# A minibinder against a bacterial CBS domain-containing protein

The starting design was a 69-residue helical minibinder, set against a largely helical face of a bacterial CBS domain-containing protein.

Target: MLVKELMVSPVITVKSNNTLEHVAKIMIKNRIGCLPVVDNEGKMLGIITEAEFTAEKSTFPFSRVNAPKLFGKWMLKENIEDMYKSAKTMKAEEIMNTSYVYVDKDDSVFDLLNIMIDNNVFRMPVLKDGKPVGIITRHDLLKLIIDSGHQT

Starting design: MSFFDFKDKEGIEFLEDLAEELKKKNLKKVVKMLRNALKQGRFKNNDEALEALIDALIYYKKEEKKKKQ

Here is the predicted structure of the unmutated complex.
């Protein structure tokens, strides 16, 4: 069984030069918490998750996602208005996580499970030839447990 | 520690059996064992069966680390 049989596709991506405001709107509109950031050729550069937009016990003005560390900076109450203004000009490439864990679409599900446990990460992009082709999460593993009509 | 149904002797033995098959890289058998246990009412829901898989993976990985140290 291969990762591509469990992954959610197609994947929604953003460009490296998209503003954080644009990224947040995409995440809210599509109800997704993980966005691959790509270059102009569609190559994977990094990921943005809701963690980049949340602050502990505060509301991001144009997002309902909490941001404990906003735009790569610690949230201070004095900085909230400046950070909100910055979201309109800051780019995805400025806050993206470049040390993300990933899998190839043709990796085995056993390899996926080991990667998840070894890194303690249960949400990651699925790549082919350096391009994001899907997202896989812990919830997608339920496809292994639920009878999908395949014999085992 | 988790509050799964694996606190008793039978549950621990089932978890160890899953981990042994994972050590053999036999994911197909692990999935079959979990689906059968779910059909038999051993789990309250599908999420508990998934938790058992994850617990077995964690146990298997811990046992591998002990051998290499």
């Amino acid at each position: 069984m291969l990762v591509k049989e469990l992954m959610v596709s197609p994947v929604i991506t953003v460009k490296s030069n998209n503003t954080l405001e644009h990224v947040a709107k995409i995440m809210i509109k599509n109800r997704i918490g993980c966005l691959p950031v790509v270059d102009n050729e569609g190559k994977m550069l990094g990921i943005i998750t809701e963690a980049e937009f949340t602050a502990e016990k505060s509301t991001f003005p144009f997002s309902r996602v909490n941001a404990p560390k906003l735009f790569g900076k610690w949230m201070l109450k004095e900085n909230i208005e400046d950070m909100y203004k910055s979201a309109k000009t800051m780019k995805a490439e400025e806050i993206m996580n470049t040390s993300y864990v990933y899998v190839d679409k043709d990796d085995s599900v056993f390899d996926l499970l080991n990667i998840m446990i070894d890194n303690n990460v249960f949400r990651m992009p699925v790549l082919k030839d350096g391009k994001p082709v899907g997202i896989i999460t812990r919830h997608d593993l339920l496809k292994l447990i639920i009878d999908s009509g395949h014999q085992t | 520690m988790s509050f799964f149904d694996f606190k008793d002797k039978e549950g621990i033995e089932f978890l160890e059996d899953l981990a042994e098959e994972l050590k053999k890289k036999n994911l197909k058998k692990v999935v079959k064992m979990l689906r059968n246990a779910l059909k038999q009412g051993r789990f309250k829901n599908n999420d508990e069966a998934l938790e058992a898989l994850i617990d077995a993976l964690i146990y298997y990985k811990k046992e591998e680390k002990k051998k290499k140290q």

The binder's Leu22 (helix 1), Lys25 (the following loop) and Leu27 (helix 2) gathered around target Phe110. Further along helix 2, Val31, Leu34 and Arg35 met target Leu144 and Ile145. Helix 3 ran from target Ile146 past Leu141, Leu142, Leu113 and Ile117, with salt bridges from binder Glu51 to target Arg138 and from binder Lys61 to target Asp118.

All structures were models, and all effects on binding were computed from them rather than measured. Each mutant was compared with the baseline, the best design up to that point. Below, Met1 and residues numbered above 100 belong to the target, and all others to the binder.

## The polar rim and neighbouring hydrophobic sites

The mutant p.Leu22Tyr/p.Glu51Tyr/p.Leu53Met ranked far worse. Tyr22 kept Phe110, reached Leu113 and hydrogen-bonded to Asn114, while Met53 in helix 3 stayed peripheral. Tyr51 lay against Arg138 but, being neutral, could not replace the salt bridge. Leu27 also lost Leu113, Asn46 lost Ile146, and Lys61 lost Ile117. These losses may have outweighed the new contacts.

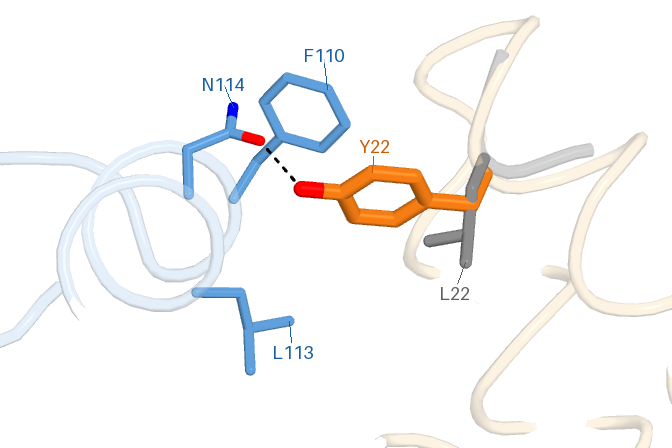
The p.Leu22Tyr change beside target Phe110, Leu113 and Asn114, with the old side chain gray, the new one orange and target residues blue. Only one of the repeated predictions is pictured each time, with dashes for its possible hydrogen bonds; some don't hold up in repeat predictions, and the text doesn't count them.

For p.Val31Met/p.Lys61Phe, predicted binding was sharply reduced. The mutant could not be placed reliably, so its contacts were unknown. Val31 had rested against Leu144, and Lys61 had offered a hydrocarbon stem to Ile117 and a charged tip to Asp118. Phenylalanine has no such charge, though the longer methionine could also have been responsible.

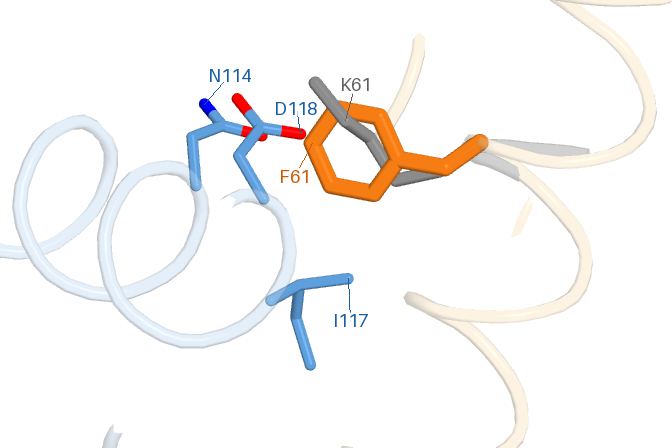
The p.Lys61Phe change, laid onto the earlier design's pose, near target Asn114, Ile117 and Asp118.

The pair p.Arg35Phe/p.Asn46Tyr was predicted to be harmful. Phe35 met Ile145 and Gly149 but gave up arginine's hydrogen bond to the Leu144 backbone. Tyr46, in helix 3, added Ile145 to the existing Ile146 contact, and Val31 gained Ile145 as Leu34 lost it. The extra aromatic surface apparently did not make up for what was displaced.

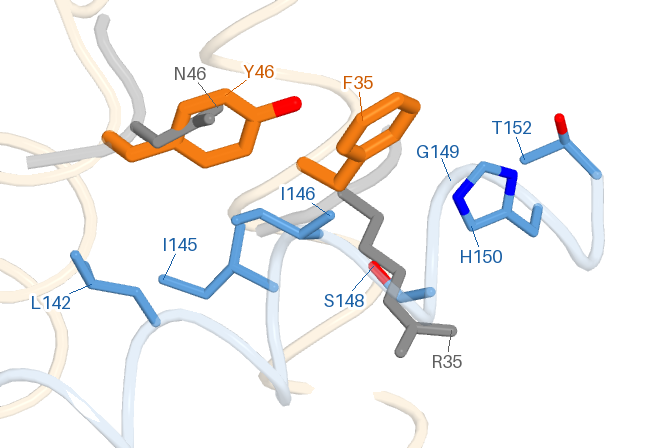
The p.Arg35Phe/p.Asn46Tyr changes near target Ile145, Ile146 and Gly149.

## Helix 3 and the contacts flanking it

With p.Leu27Val/p.Ile54Trp/p.Lys61His, the design ranked far worse. Ile54 in helix 3 had only grazed the target, whereas Trp54 reached Met116, Ile117, Phe122, Arg138 and Leu141. However, the shorter Val27 lost Val109 and Leu113 while picking up Met1, and Asn46 lost Ile146. His61 traded the salt bridge for hydrogen bonds to Asn114 and Asp118. The tryptophan's own effect could not be separated from these shifts.

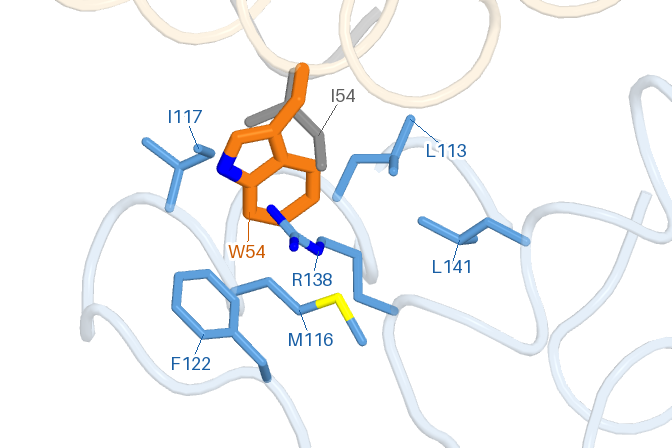
The p.Ile54Trp change among target Leu113, Met116, Ile117, Phe122, Arg138 and Leu141.

Predicted binding was reduced by p.Lys28Gln/p.Asp47Ile/p.Tyr60Ile. Position 28 in helix 2 made no lasting contact either way. In helix 3, Ile47 skimmed Leu142 as aspartate had, and Ile60 lost tyrosine's light touch on Phe110 and Asn114. The cost may have been indirect: although Asn46 gained Ile145, Leu27 left Phe110 and Leu113, and the Glu51 salt bridge disappeared.

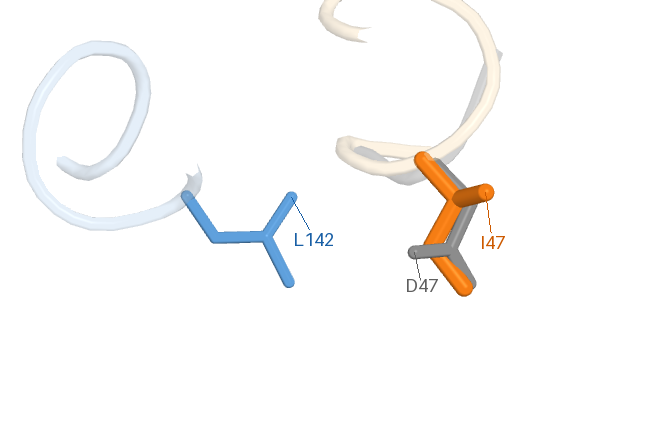
The p.Asp47Ile change beside target Leu142.

The combination p.Arg35Gln/p.Leu50Val/p.Ile54Asp was predicted to be very harmful, and it gave no trustworthy arrangement of the complex. It shortened both the backbone-bonding Arg35 and Leu50, the helix 3 residue covering Leu141 and Leu142. It also put a charge near Ile117 and Phe122, where shedding water would be costly. Any of these could have contributed.

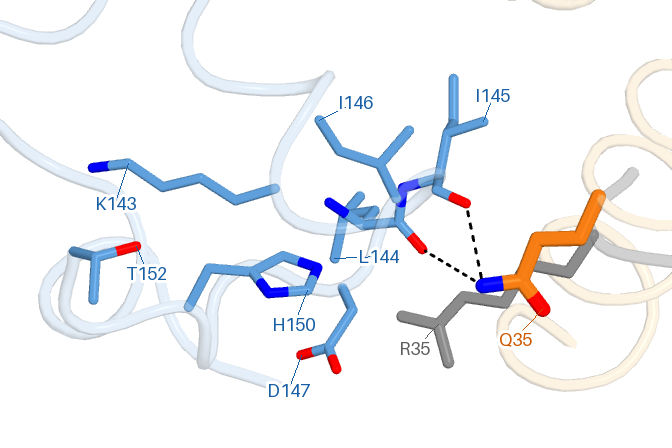
The p.Arg35Gln change near target Lys143, Leu144, Ile145 and Ile146.

The mutant p.Lys25Glu/p.Lys61Arg ranked far below the baseline. Glu25 still touched Phe110 despite its reversed charge, and Arg61 kept Ile117 and the Asp118 salt bridge while adding a hydrogen bond to Asn114. Elsewhere, Leu27 lost Leu113 and Leu34 lost Ile145. The contacts at the changed positions did not explain so large a drop.

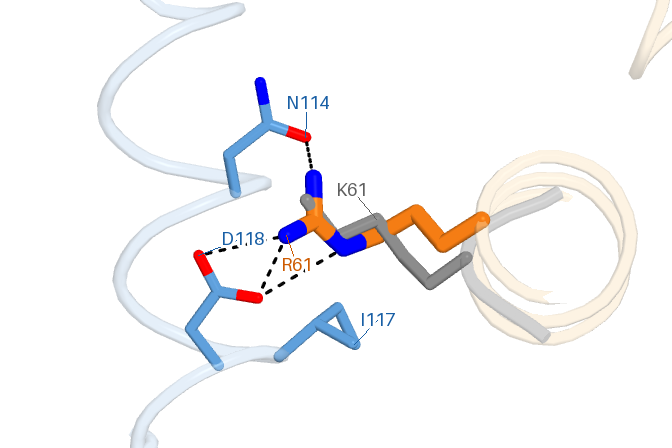
The p.Lys61Arg change beside target Asn114, Ile117 and Asp118.

Predicted binding fell steeply with p.Leu50Phe/p.Glu51Leu, for which no dependable docking emerged. A rigid ring may have crowded the space Leu50 occupied against Leu141 and Leu142, and Leu51 could not pair with the charge of Arg138. Simply making this stretch more hydrophobic was not rewarded.

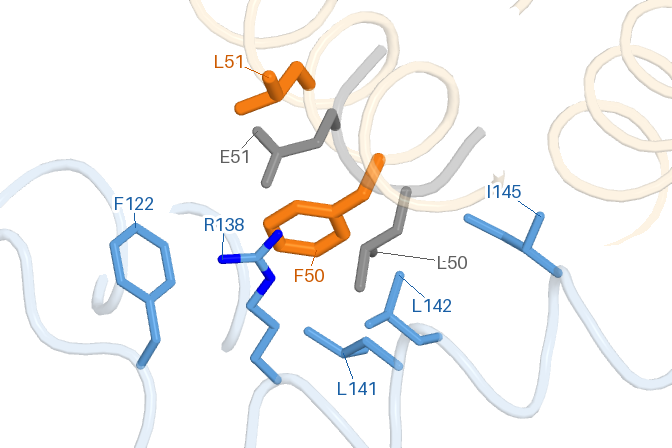
The p.Leu50Phe/p.Glu51Leu changes near target Phe122, Arg138, Leu141, Leu142 and Ile145.

The pair p.Ile54Phe/p.Leu57Val ranked better and became the baseline. Where isoleucine had hardly reached, Phe54 nestled among Leu113, Met116, Ile117, Phe122, Arg138 and Leu141. Val57, a helical turn away, retained leucine's contacts with Leu113 and Ile117. Leu53 gained Leu113, while Leu27 exchanged it for Met1. The ring probably filled an underused hydrophobic pocket, perhaps with room made by the smaller valine, but neither change was tested alone.

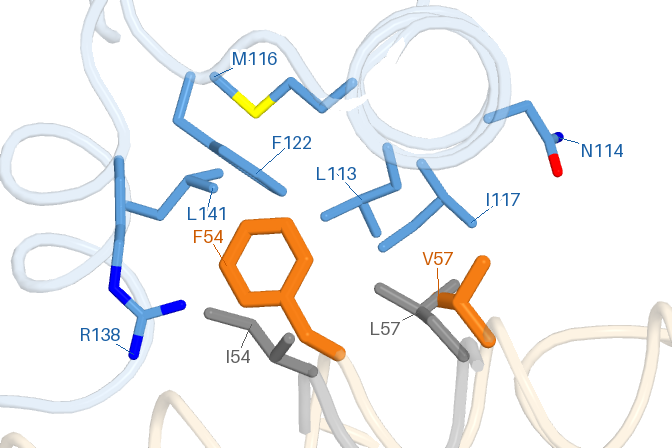
The p.Ile54Phe/p.Leu57Val changes among target Leu113, Met116, Ile117, Phe122, Arg138 and Leu141.

## Around target Arg138 and Ile145

On this new baseline, p.Asn46Ile/p.Ala49Gly/p.Lys62Glu was predicted to be harmful. Within helix 3, Ile46 added Leu142 to its Ile146 contact, Gly49 lost most of alanine's contact with Ile145, and position 62 stayed clear of the target. Glycine can destabilize a helix, and asparagine often stabilizes a helix's start, so effects on the binder's own fold were possible.

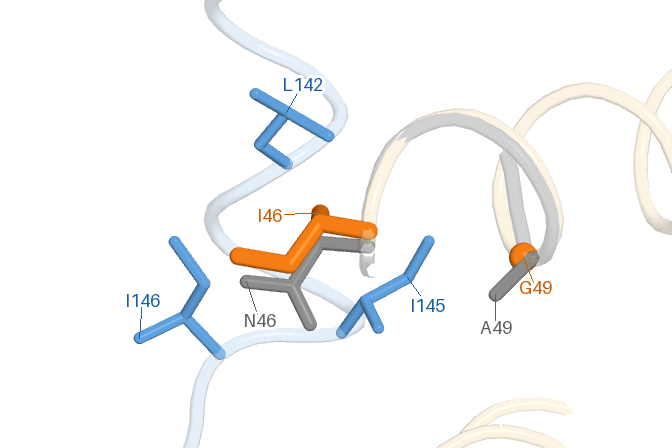
The p.Asn46Ile/p.Ala49Gly changes beside target Leu142, Ile145 and Ile146.

Predicted binding was essentially unchanged by p.Asp47Glu/p.Glu51Asp/p.Tyr60Met, and the baseline stood. In that baseline, Asp47 and Glu51 only brushed Arg138, whereas both replacements formed salt bridges with it. Met60 gave up tyrosine's hydrogen bond to Asn114. Gains and losses may have cancelled, or these polar contacts may have added little in competition with water.

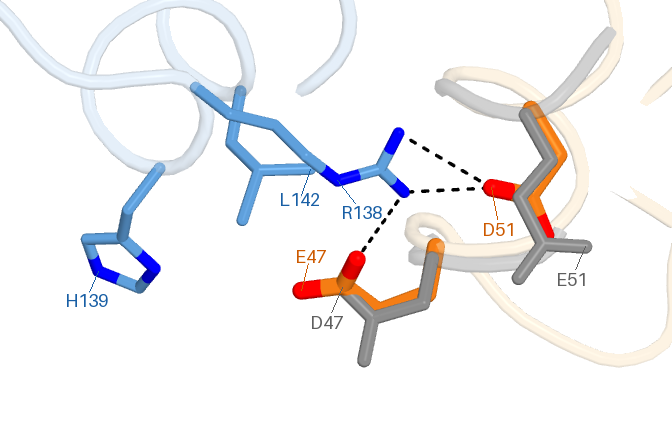
The p.Asp47Glu/p.Glu51Asp changes near target Arg138, His139 and Leu142.

The mutant p.Leu34Ile/p.Ala49Gly/p.Lys67Ala was predicted to be harmless, but it was not kept. Ile34 pressed more fully against Ile145 as Gly49 withdrew from it, and position 67, near the end of helix 3, remained outside the interface. Leu27 regained Leu113, Leu38 reached Ile145 and Lys39 paired with Asp147, while Arg35 lost a hydrogen bond to the Ile145 backbone. Glycine at 49 was thus tolerated here, perhaps because other residues covered Ile145.

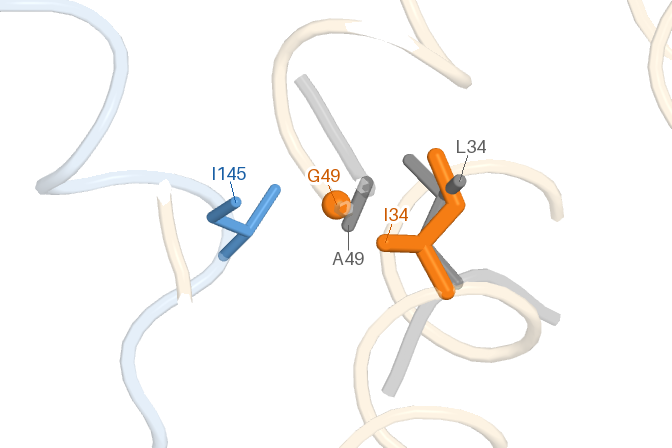
The p.Leu34Ile/p.Ala49Gly changes beside target Ile145.

## The Phe122 pocket and the Phe110 patch

The pair p.Asn46Lys/p.Phe54Val ranked far worse. Lys46 kept Ile146 and added Leu142, but Val54 lost the ring's contacts throughout the pocket and only skimmed Ile117 and Arg138. Leu27 also slipped off Phe110. The emptied pocket was the likeliest cause, although the other replacements of Asn46 had also appeared in poorer mutants.

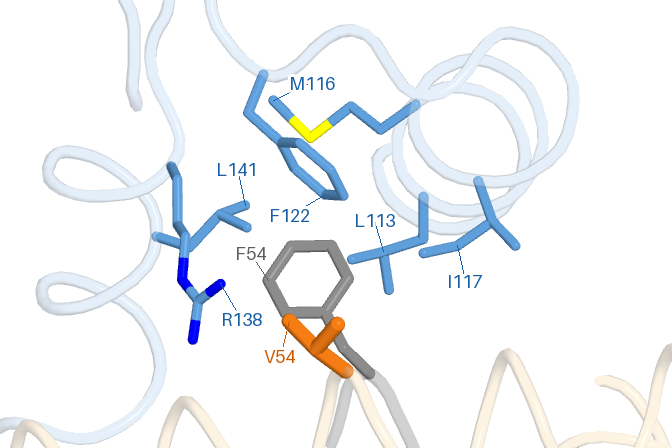
The p.Phe54Val change among target Leu113, Met116, Ile117, Phe122, Arg138 and Leu141.

A large reduction in predicted binding followed p.Leu27His/p.Lys39Tyr/p.Ala49Leu. The more polar His27 kept Met1 and Phe110 but lost Val109, as Val27 had. Tyr39 in helix 2 did not engage the target, and Leu49 still met Ile145. Arg35 lost its bond to Leu144, Leu50 lost Ile145, and Asn46 moved from Ile146 to Leu142, suggesting that the bulkier Leu49 may have disturbed its neighbours.

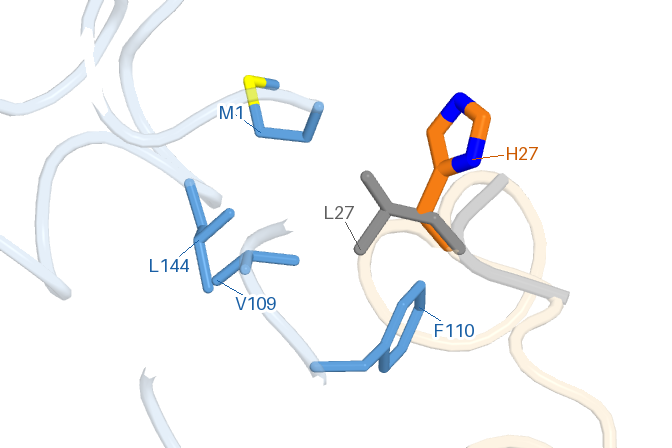
The p.Leu27His change near target Met1, Val109, Phe110 and Leu144.

## Helices 1 and 2 and the interface margin

The mutant p.Leu15Ile/p.Met33Ile/p.Asp47Glu ranked about level with the baseline, which was retained. Positions 15 in helix 1 and 33 in helix 2 lay outside the interface before and after. Glu47 lightly touched His139 as well as Arg138 and Leu142, this time without a salt bridge. Conservative changes at such marginal sites seemed to matter little.

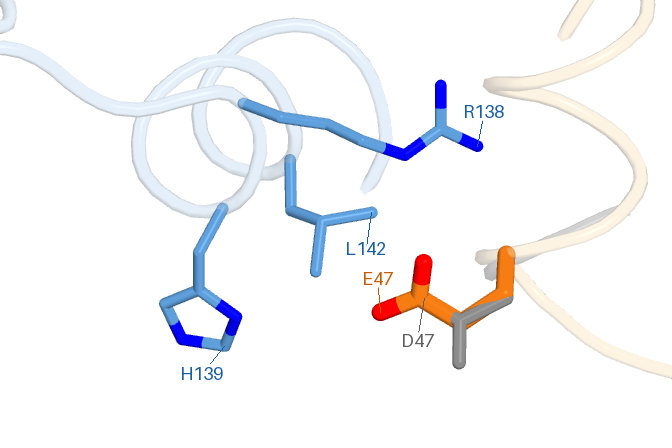
The p.Asp47Glu change near target Arg138, His139 and Leu142.

The combination p.Glu21Pro/p.Leu34Val/p.Lys39Arg was predicted to be helpful and became the baseline. Neither Pro21 in helix 1 nor Arg39 made lasting target contact, and Val34 grazed Ile145 as leucine had. The differences lay elsewhere: Leu27 regained Leu113, Lys28 met Met1 and Val57 reached Phe110, while Ala49 lost Ile145 and Tyr60 lost its bond to Asn114. A small resettling of the helices was plausible, but no single change could be credited.

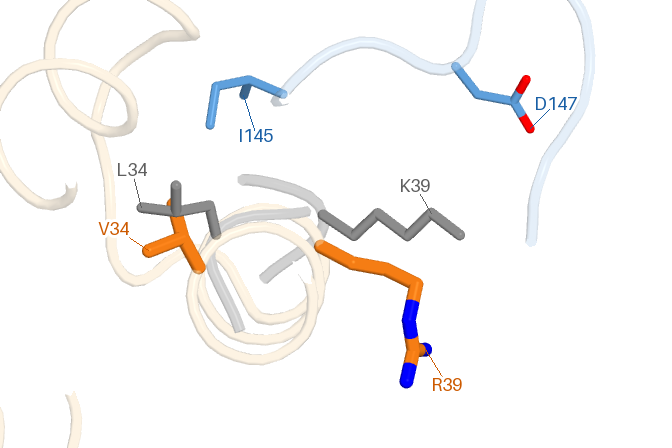
The p.Leu34Val/p.Lys39Arg changes near target Ile145 and Asp147.

## The resulting complex

The best design overall carried p.Glu21Pro/p.Leu34Val/p.Lys39Arg/p.Ile54Phe/p.Leu57Val. It ranked better than the start, and its interface was modelled with confidence.

Final design: MSFFDFKDKEGIEFLEDLAEPLKKKNLKKVVKMVRNALRQGRFKNNDEALEALFDAVIYYKKEEKKKKQ

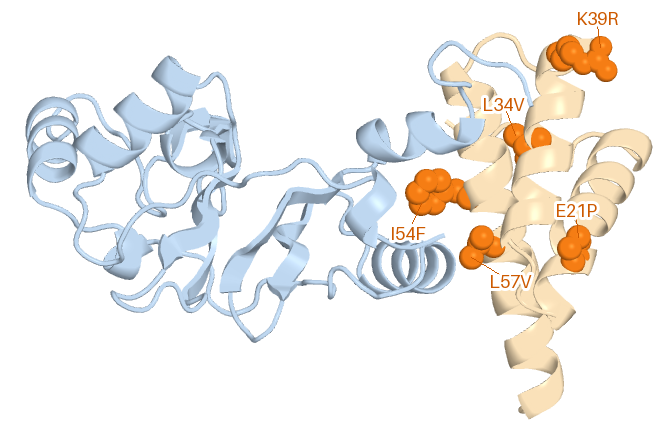
The whole final complex, with the target pale blue, the binder pale orange and the side chains that differ from the start as orange spheres.

## What the target wants from a binder

The predictions favored a hydrophobic centre on binder helix 3, with Phe54 in the pocket formed by target Leu113, Met116, Ile117, Phe122, Arg138 and Leu141. Aliphatic side chains supported it: Leu50 against Leu141, Leu142 and Ile145, and Leu53, Val57 and Ile58 over Leu113 and Ile117. On one flank, Leu27 spanned Met1, Val109, Phe110 and Leu113, with Leu22, Lys25 and Tyr60 also around Phe110. On the other, Val31 met Leu144 and Asn46 met Ile146.

At the rim, the predictions favored an acid at binder position 51 for target Arg138, lysine at 61 for Asp118, and arginine at 35 to donate a hydrogen bond to the Leu144 backbone.

They argued against a small or charged residue at 54, a shorter or polar one at 27, loss of the charge at 51, and replacement of Arg35, Asn46, Leu50 or Lys61. Tryptophan at 54 remained unresolved. Because every mutant combined changes, these preferences were inferences. Extra contacts at a changed position often accompanied a worse prediction, so each change needed to be judged by what happened across the whole interface.